The binder covered a largely helical face of a type II toxin-antitoxin system RelE/ParE family toxin from Collinsella, together with an adjoining strand near the toxin's N terminus. This surface mixed hydrophobic side chains with acidic and basic ones. The binder was a nanobody, and residues were numbered sequentially along each chain, without an antibody numbering scheme.

Target sequence: MTYRIRVVPALTERLGEITTYIRDDLGLPKSASMLYDDLEAKFAVIEEFPRAYMVDKDASRAIGEEIRGVSIRSFKLLYWIDDAEQTVLAFAILFRGEDPKALSKNTFLL

Starting nanobody: EVQLVESGGGLVQAGGSLRLSCVASGITISNNTLAWYRQPPGNERDWVATILFRFTSYADSVKGRFTVSRDNAKNTLYLQMNSLEPEDTATYYCWDTNYGIWGQGTLVTVSS

In silico complex, binder last:
Amino acid sequence: MTYRIRVVPALTERLGEITTYIRDDLGLPKSASMLYDDLEAKFAVIEEFPRAYMVDKDASRAIGEEIRGVSIRSFKLLYWIDDAEQTVLAFAILFRGEDPKALSKNTFLL
Amino acid sequence: EVQLVESGGGLVQAGGSLRLSCVASGITISNNTLAWYRQPPGNERDWVATILFRFTSYADSVKGRFTVSRDNAKNTLYLQMNSLEPEDTATYYCWDTNYGIWGQGTLVTVSS
């Protein structure tokens, strides 16, 4: 494995919101669990091949950095690659169709 | 029914170490996203560390000094705090983001 994955607090807070919604509001605890299984599988690919998933043009434009995205069920995980530190920063998870224009570089720093 | 209970806080001299524990009951914490937060006296709650699967992340202020880990067999989250400084003085809380629950906190006081 060549890249370290770091997860920003805003991402984990959003995952908590999503998980609570799926489990409690929709009554689908297995679907919430499967989201986490799928997320883990995507991280395993990204660790080894950080550029395996396509550049997200909208997120990249909004943030001003090259941002990549990968679909995970109804959501899209966004991440940034720091080659100097051999680190991937996973910083956002959006519902499919959600507008990334609210994202900013401050998303990385939180 | 669902509960997180922190322990291990106390008074320690600068340069010292403490290990905090967060024991979960009513839920299984394996593979959950778990975090430590701290609230310094008179201030807002600040993020300290997160564990998601095998991946850990730290606030810059604690990086290299603190280590988060979990023991699934004991259903317990840990925070090992080394090289403690007076500015680490705070009430420390564990947080399970999957269930949206907080512990009641454990006070850490670092004296100079």
């Amino acid at each position: 494995m060549t890249y370290r994955i770091r997860v920003v607090p805003a991402l984990t807070e959003r995952l908590g919101e999503i998980t609570t919604y799926i489990r409690d509001d929709l009554g689908l605890p297995k679907s919430a669990s499967m989201l986490y299984d799928d997320l883990e599988a995507k991280f395993a690919v990204i660790e080894e091949f950080p550029r395996a998933y396509m550049v997200d043009k909208d997120a990249s434009r909004a943030i001003g950095e090259e941002i990549r995205g990968v679909s995970i069920r109804s959501f899209k995980l966004l991440y940034w690659i720091d080659d100097a530190e051999q680190t991937v920063l996973a910083f956002a998870i959006l519902f499919r169709g959600e507008d990334p224009k609210a994202l900013s570089k401050n998303t990385f720093l939180l | 029914e669902v509960q997180l209970v922190e322990s291990g806080g106390g008074l320690v001299q600068a340069g010292g170490s403490l290990r905090l524990s967060c024991v979960a009951s009513g839920i299984t914490i394996s593979n959950n996203t778990l975090a430590w937060y701290r609230q310094p006296p008179g201030n807002e709650r600040d993020w300290v560390a997160t564990i998601l699967f095998r991946f850990t992340s730290y606030a810059d202020s604690v990086k290299g000094r603190f280590t988060v880990s979990r023991d699934n067999a004991k259903n317990t989250l840990y925070l090992q705090m080394n090289s403690l400084e007076p500015e680490d003085t705070a009430t420390y809380y564990c947080w399970d983001t999957n269930y949206g629950i907080w512990g009641q906190g454990t006070l850490v006081t670092v004296s100079s």

Nothing was measured in a laboratory: every structure and every outcome came from computational prediction.

In the starting model, the nanobody's CDR2 loop lay across the target's strand (Ile5 to Val7) and a helix bearing Tyr36, Leu39, Glu40, Phe43 and Glu47. CDR1 met target Thr12 and Tyr36, CDR3 reached Arg23 and Tyr36, and framework residues touched Pro9 and Glu13. Each candidate was compared with the parent sequence, the best design up to that point.

## Candidate 1

Changing binder phenylalanine 53 to methionine and tyrosine 58 to glutamine in CDR2, with asparagine 98 to glutamine in CDR3, left predicted binding about the same. Met53 kept the packing against target Tyr36, Leu39 and Glu40 but lost Phe43. Gln58 added a hydrogen bond to target Arg4, and Gln98 a backbone hydrogen bond to Thr20. Gains and losses may have cancelled, and the parent sequence was retained.

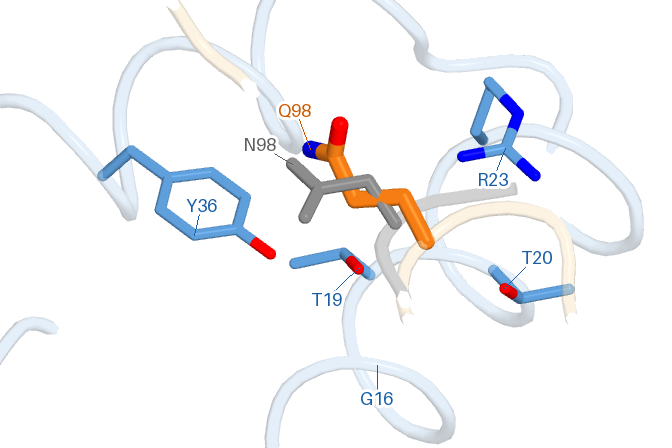
Asparagine 98 to glutamine near target Thr20, Arg23 and Tyr36, with the old side chain gray, the new one orange and target residues blue. Each close-up shows one of several predicted models, with close polar atoms joined by dashes; the discussion ignores those that don't recur across predictions.

## Candidate 2

With binder phenylalanine 53 changed to aspartate, the design scored far below the parent sequence. No reliable pose emerged. The ring had rested on target Tyr36, Leu39, Glu40 and Phe43, so aspartate probably removed hydrophobic packing while placing a negative charge beside Glu40.

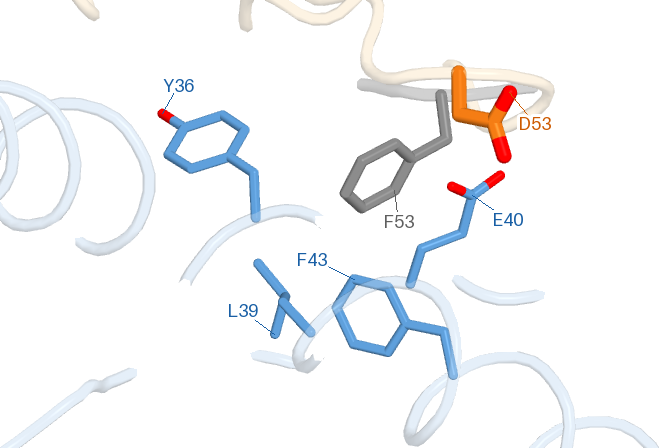
Phenylalanine 53 to aspartate, overlaid on the parent pose, with target Tyr36, Leu39, Glu40 and Phe43.

## Candidate 3

The edit of leucine 52 to phenylalanine in CDR2 made the modelled interaction much weaker. Binder Leu52 had packed against target Tyr36 and Phe43, whereas the variant could not be placed with confidence. Both residues were hydrophobic, which suggested that shape mattered and that the rigid ring fitted poorly.

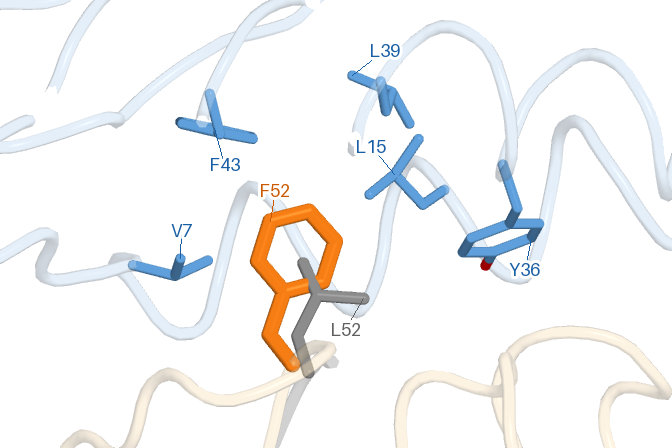
Leucine 52 to phenylalanine among target Val7, Leu15, Tyr36, Leu39 and Phe43.

## Candidate 4

A binder combining leucine 52 to methionine, serine 57 to alanine in CDR2 and asparagine 98 to tyrosine was predicted to bind far more weakly. Its placement was uncertain. Alanine lacked the hydroxyl with which Ser57 could bond to the backbone of target Val7, and the other edits altered contacts with target Tyr36. Their effects could not be separated.

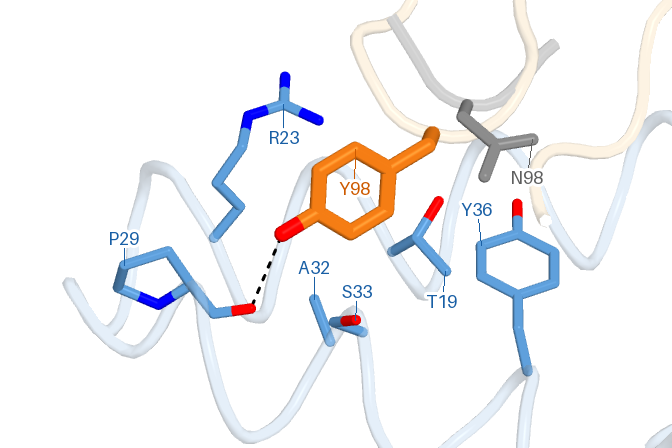
Asparagine 98 to tyrosine near target Thr19, Arg23 and Tyr36.

## Candidate 5

Binder phenylalanine 53 to glutamate, threonine 56 to isoleucine in CDR2 and threonine 97 to alanine in CDR3 together gave much weaker predicted binding. No dependable complex was obtained. Both threonines had only grazed the target, making the acid at position 53 the likeliest cause, as in candidate 2.

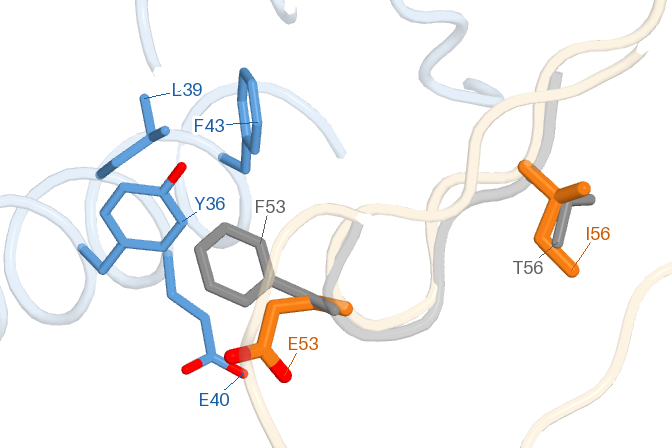
Phenylalanine 53 to glutamate and threonine 56 to isoleucine, overlaid on the parent pose, with target Tyr36, Leu39, Glu40 and Phe43.

## Candidate 6

Leucine 52 to lysine and phenylalanine 55 to leucine in CDR2, with tyrosine 99 to arginine in CDR3, scored far below the parent sequence. The binding mode was unresolved. Lysine may have buried a charge, leucine offered less surface to target Ile5, Phe43 and Glu47, and arginine risked repelling target Arg23, on which Tyr99 had leaned.

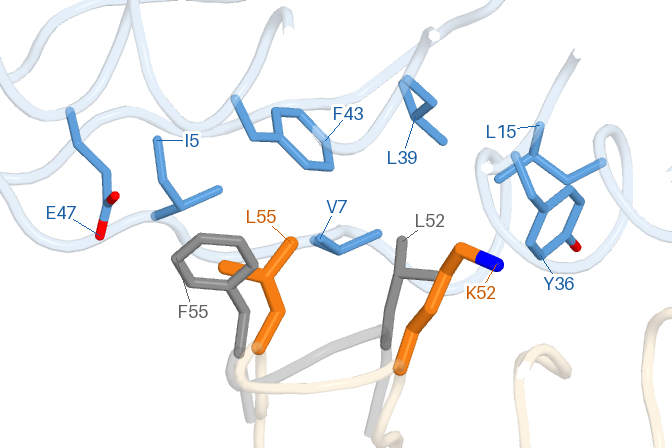
Phenylalanine 55 to leucine and leucine 52 to lysine, overlaid on the parent pose, with target Ile5, Tyr36, Phe43 and Glu47.

## Candidate 7

After asparagine 31 to arginine in CDR1, the binder was predicted to bind more tightly. Asn31 had only brushed target Tyr36, whereas Arg31 formed salt bridges with Asp37 and Glu40. Its long, positive side chain appeared well suited to these neighbouring acids. Framework Trp47 also gained packing against target Leu110. This candidate became the parent sequence.

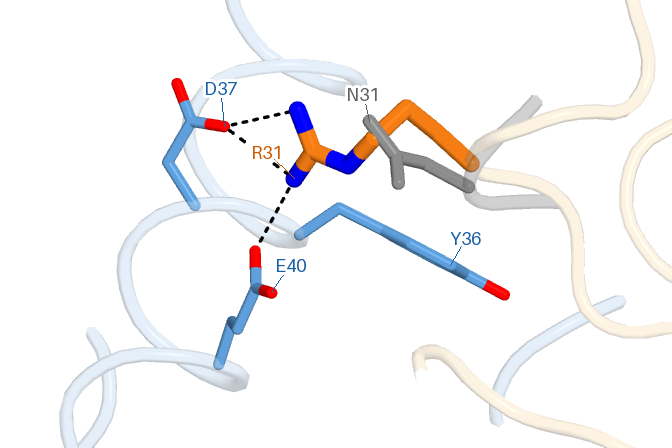
Asparagine 31 to arginine with target Tyr36, Asp37 and Glu40.

## Candidate 8

Binder arginine 31 to aspartate, phenylalanine 55 to tyrosine and threonine 97 to glutamate left the modelled interaction essentially unchanged. Asp31 gave up both salt bridges, and some other CDR1 and CDR3 contacts disappeared. However, Tyr55 preserved the ring's packing and added a hydrogen bond to target Glu47, while Glu97 settled against Thr12 and Glu13. These gains may have offset the losses; the edits were not carried forward.

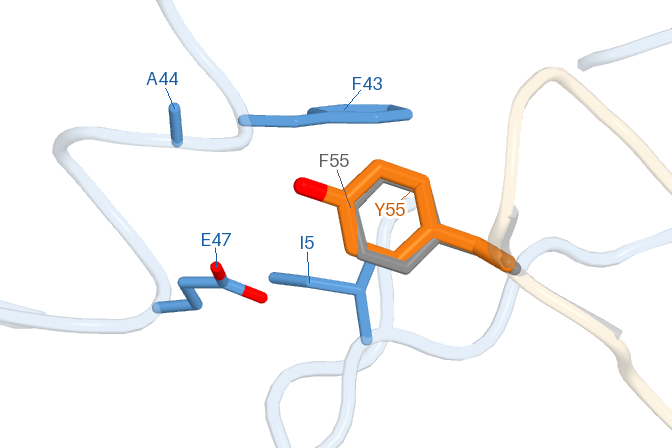
Phenylalanine 55 to tyrosine with target Ile5, Phe43 and Glu47.

## Candidate 9

Predicted binding was far weaker with arginine 31 to tyrosine and threonine 33 to tyrosine in CDR1, plus threonine 56 to serine. No trustworthy pose was found. Because candidate 8 had tolerated losing Arg31, crowding at position 33 was a plausible cause: the small threonine had packed on target Thr12 and hydrogen-bonded to Tyr36.

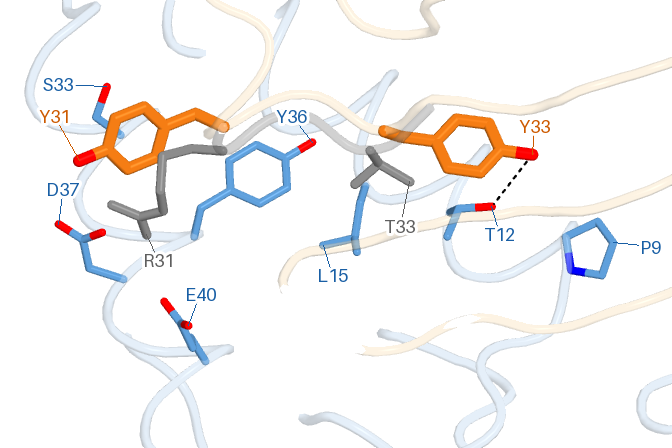
Threonine 33 to tyrosine and arginine 31 to tyrosine near target Thr12, Tyr36, Asp37 and Glu40.

## Candidate 10

The binder carrying arginine 31 to histidine, leucine 52 to tyrosine and phenylalanine 53 to arginine scored far below the parent sequence. Its orientation on the target remained uncertain. Besides removing the arginine that bridged target Asp37 and Glu40, the edits put a ring at position 52 and a charge at 53, echoing candidates 3 and 2.

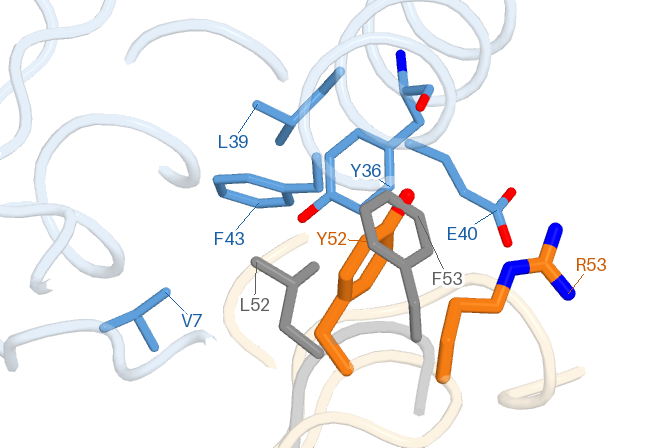
Leucine 52 to tyrosine and phenylalanine 53 to arginine, overlaid on the parent pose, with target Tyr36, Leu39, Glu40 and Phe43.

## Candidate 11

When binder threonine 97 was changed to tyrosine, the modelled interaction became much weaker. Yet Tyr97 hydrogen-bonded to target Thr12 and packed against Thr12 and Glu13, where threonine had made only glancing contact. Binder Trp47 lost its packing on target Leu110, but the contacts did not explain so large a drop.

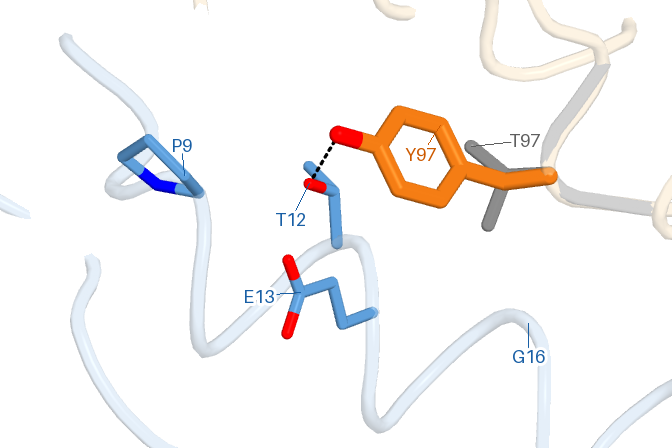
Threonine 97 to tyrosine near target Pro9, Thr12, Glu13 and Gly16.

## Candidate 12

Binder tyrosine 58 to glutamate, threonine 97 to valine and tyrosine 99 to glutamine together made predicted binding stronger. Glu58 kept the backbone hydrogen bond to target Arg6 and added a salt bridge to Arg4, while binder Thr56 and Ser57 engaged the same strand more fully. Val97 made little contact, and Gln99 no longer packed on target Arg23. Charge pairing was the likeliest benefit, although no edit was tested alone. All three entered the parent sequence.

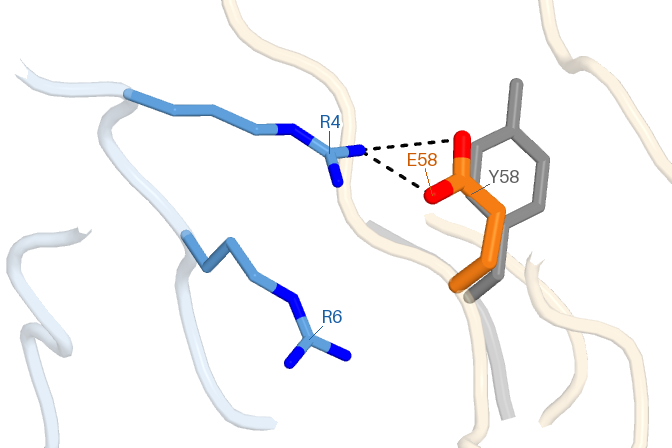
Tyrosine 58 to glutamate with target Arg4 and Arg6.

## Candidate 13

The single binder edit valine 97 to glutamate scored above the parent sequence. Glu97 packed against target Thr12, which valine had only skimmed, and binder Thr33 regained a hydrogen bond to Tyr36 that candidate 12 had lost. Other contacts lapsed, including that of binder Tyr37 with target Glu13. A long, flexible side chain may have suited the space, but the contacts explained the gain only partly. Glu97 was carried forward.

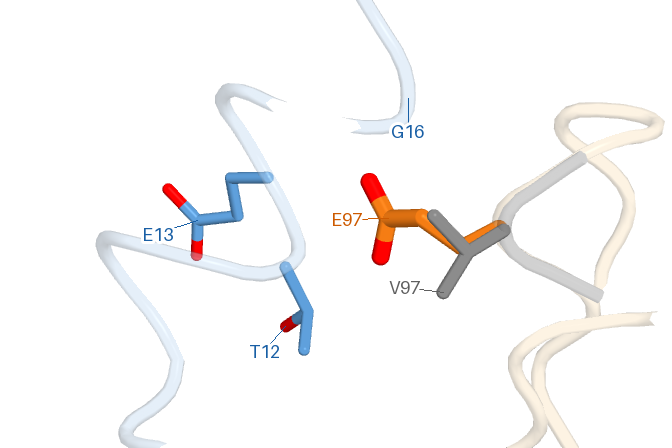
Valine 97 to glutamate near target Thr12, Glu13 and Gly16.

## Candidate 14

With arginine 54 to phenylalanine in CDR2, serine 57 to tryptophan and glutamate 97 to leucine, the binder was predicted to bind far more weakly. It had no well-defined pose. Phenylalanine could not replace the salt bridge from Arg54 to target Glu47, and tryptophan was probably too large where serine had nestled against Arg6 and Val7.

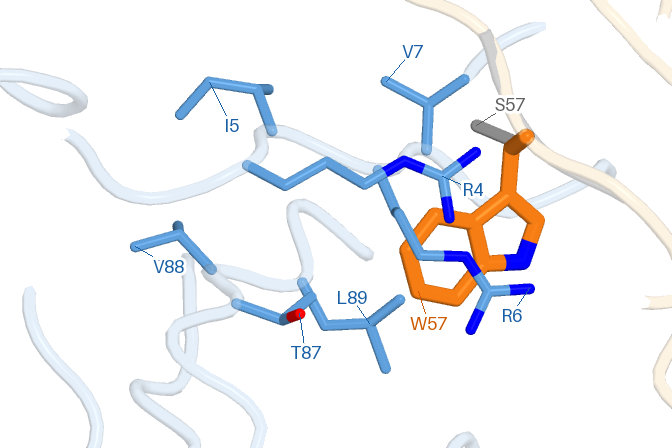
Serine 57 to tryptophan, overlaid on the parent pose, with target Arg4, Ile5, Arg6 and Val7.

## Candidate 15

The modelled interaction got weaker after binder arginine 31 to lysine, phenylalanine 55 to isoleucine and glutamate 97 to threonine. Despite its charge, Lys31 formed neither salt bridge with target Asp37 or Glu40. Ile55 kept Ile5 and Phe43 but exchanged Glu47 for Val7, and Thr97 made only light contact. Each edit may have contributed, and none was kept.

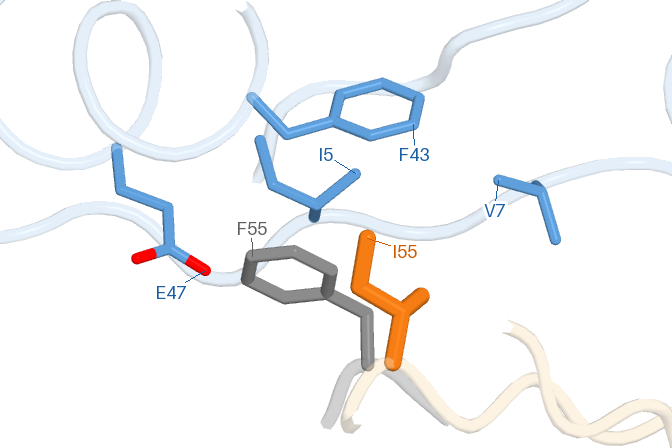
Phenylalanine 55 to isoleucine with target Ile5, Val7, Phe43 and Glu47.

## Candidate 16

Binder leucine 52 to valine, arginine 54 to tyrosine and serine 57 to aspartate scored far below the parent sequence. The complex could not be modelled reliably. The edits shortened the side chain facing target Tyr36, removed the charge paired with Glu47 and set an acid against the Val7 backbone, any of which could have disrupted CDR2.

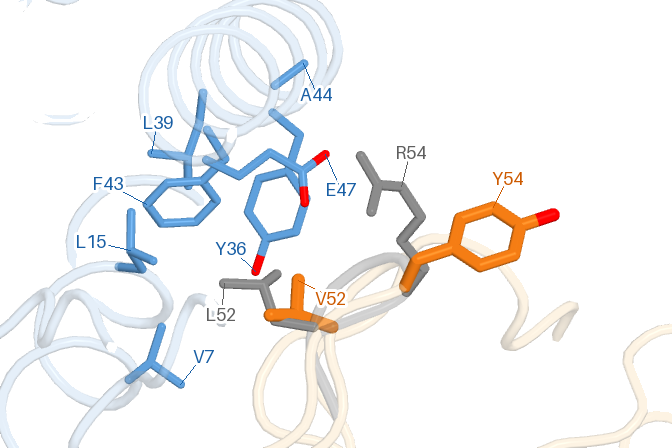
Arginine 54 to tyrosine and leucine 52 to valine, overlaid on the parent pose, with target Tyr36, Phe43 and Glu47.

## Final design and target preferences

Candidate 13 was the best design, scoring far above the start with a confidently modelled interface. It differed from the starting nanobody by Arg31, Glu58, Glu97 and Gln99.

Final nanobody: EVQLVESGGGLVQAGGSLRLSCVASGITISRNTLAWYRQPPGNERDWVATILFRFTSEADSVKGRFTVSRDNAKNTLYLQMNSLEPEDTATYYCWDENQGIWGQGTLVTVSS

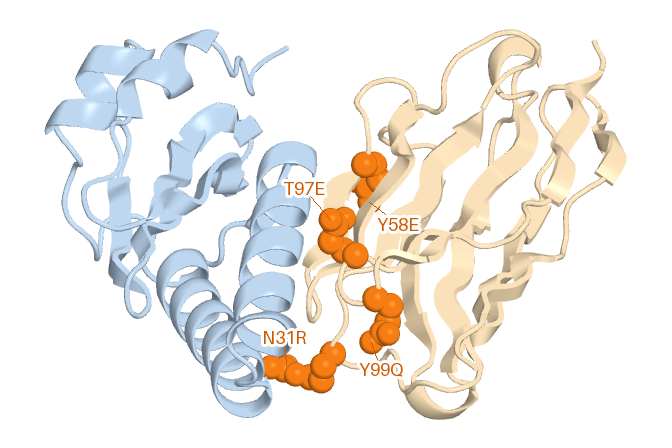
The whole final complex, with the target pale blue, the binder pale orange and side chains that differed from the start as orange spheres.

The predictions favored a hydrophobic CDR2 core on target Ile5, Tyr36, Leu39 and Phe43: leucine at binder position 52, phenylalanine at 53 and an aromatic ring at 55. Methionine at 53 and tyrosine at 55 were tolerated in combinations. Around this core they favored complementary charges, with binder Arg31 facing target Asp37 and Glu40, Arg54 facing Glu47, and Glu58 facing Arg4. Small hydroxyl residues at 33 and 57 suited target Tyr36 and the Val7 backbone, and glutamate at 97 suited the space beside Thr12.

Single edits supported Arg31 and Glu97 directly, and argued against aspartate at 53, phenylalanine at 52 and tyrosine at 97. On evidence from combined edits only, the predictions also disfavored other charges at 52 or 53, bulky rings at 33 or 57, and replacing Arg54 with an aromatic residue.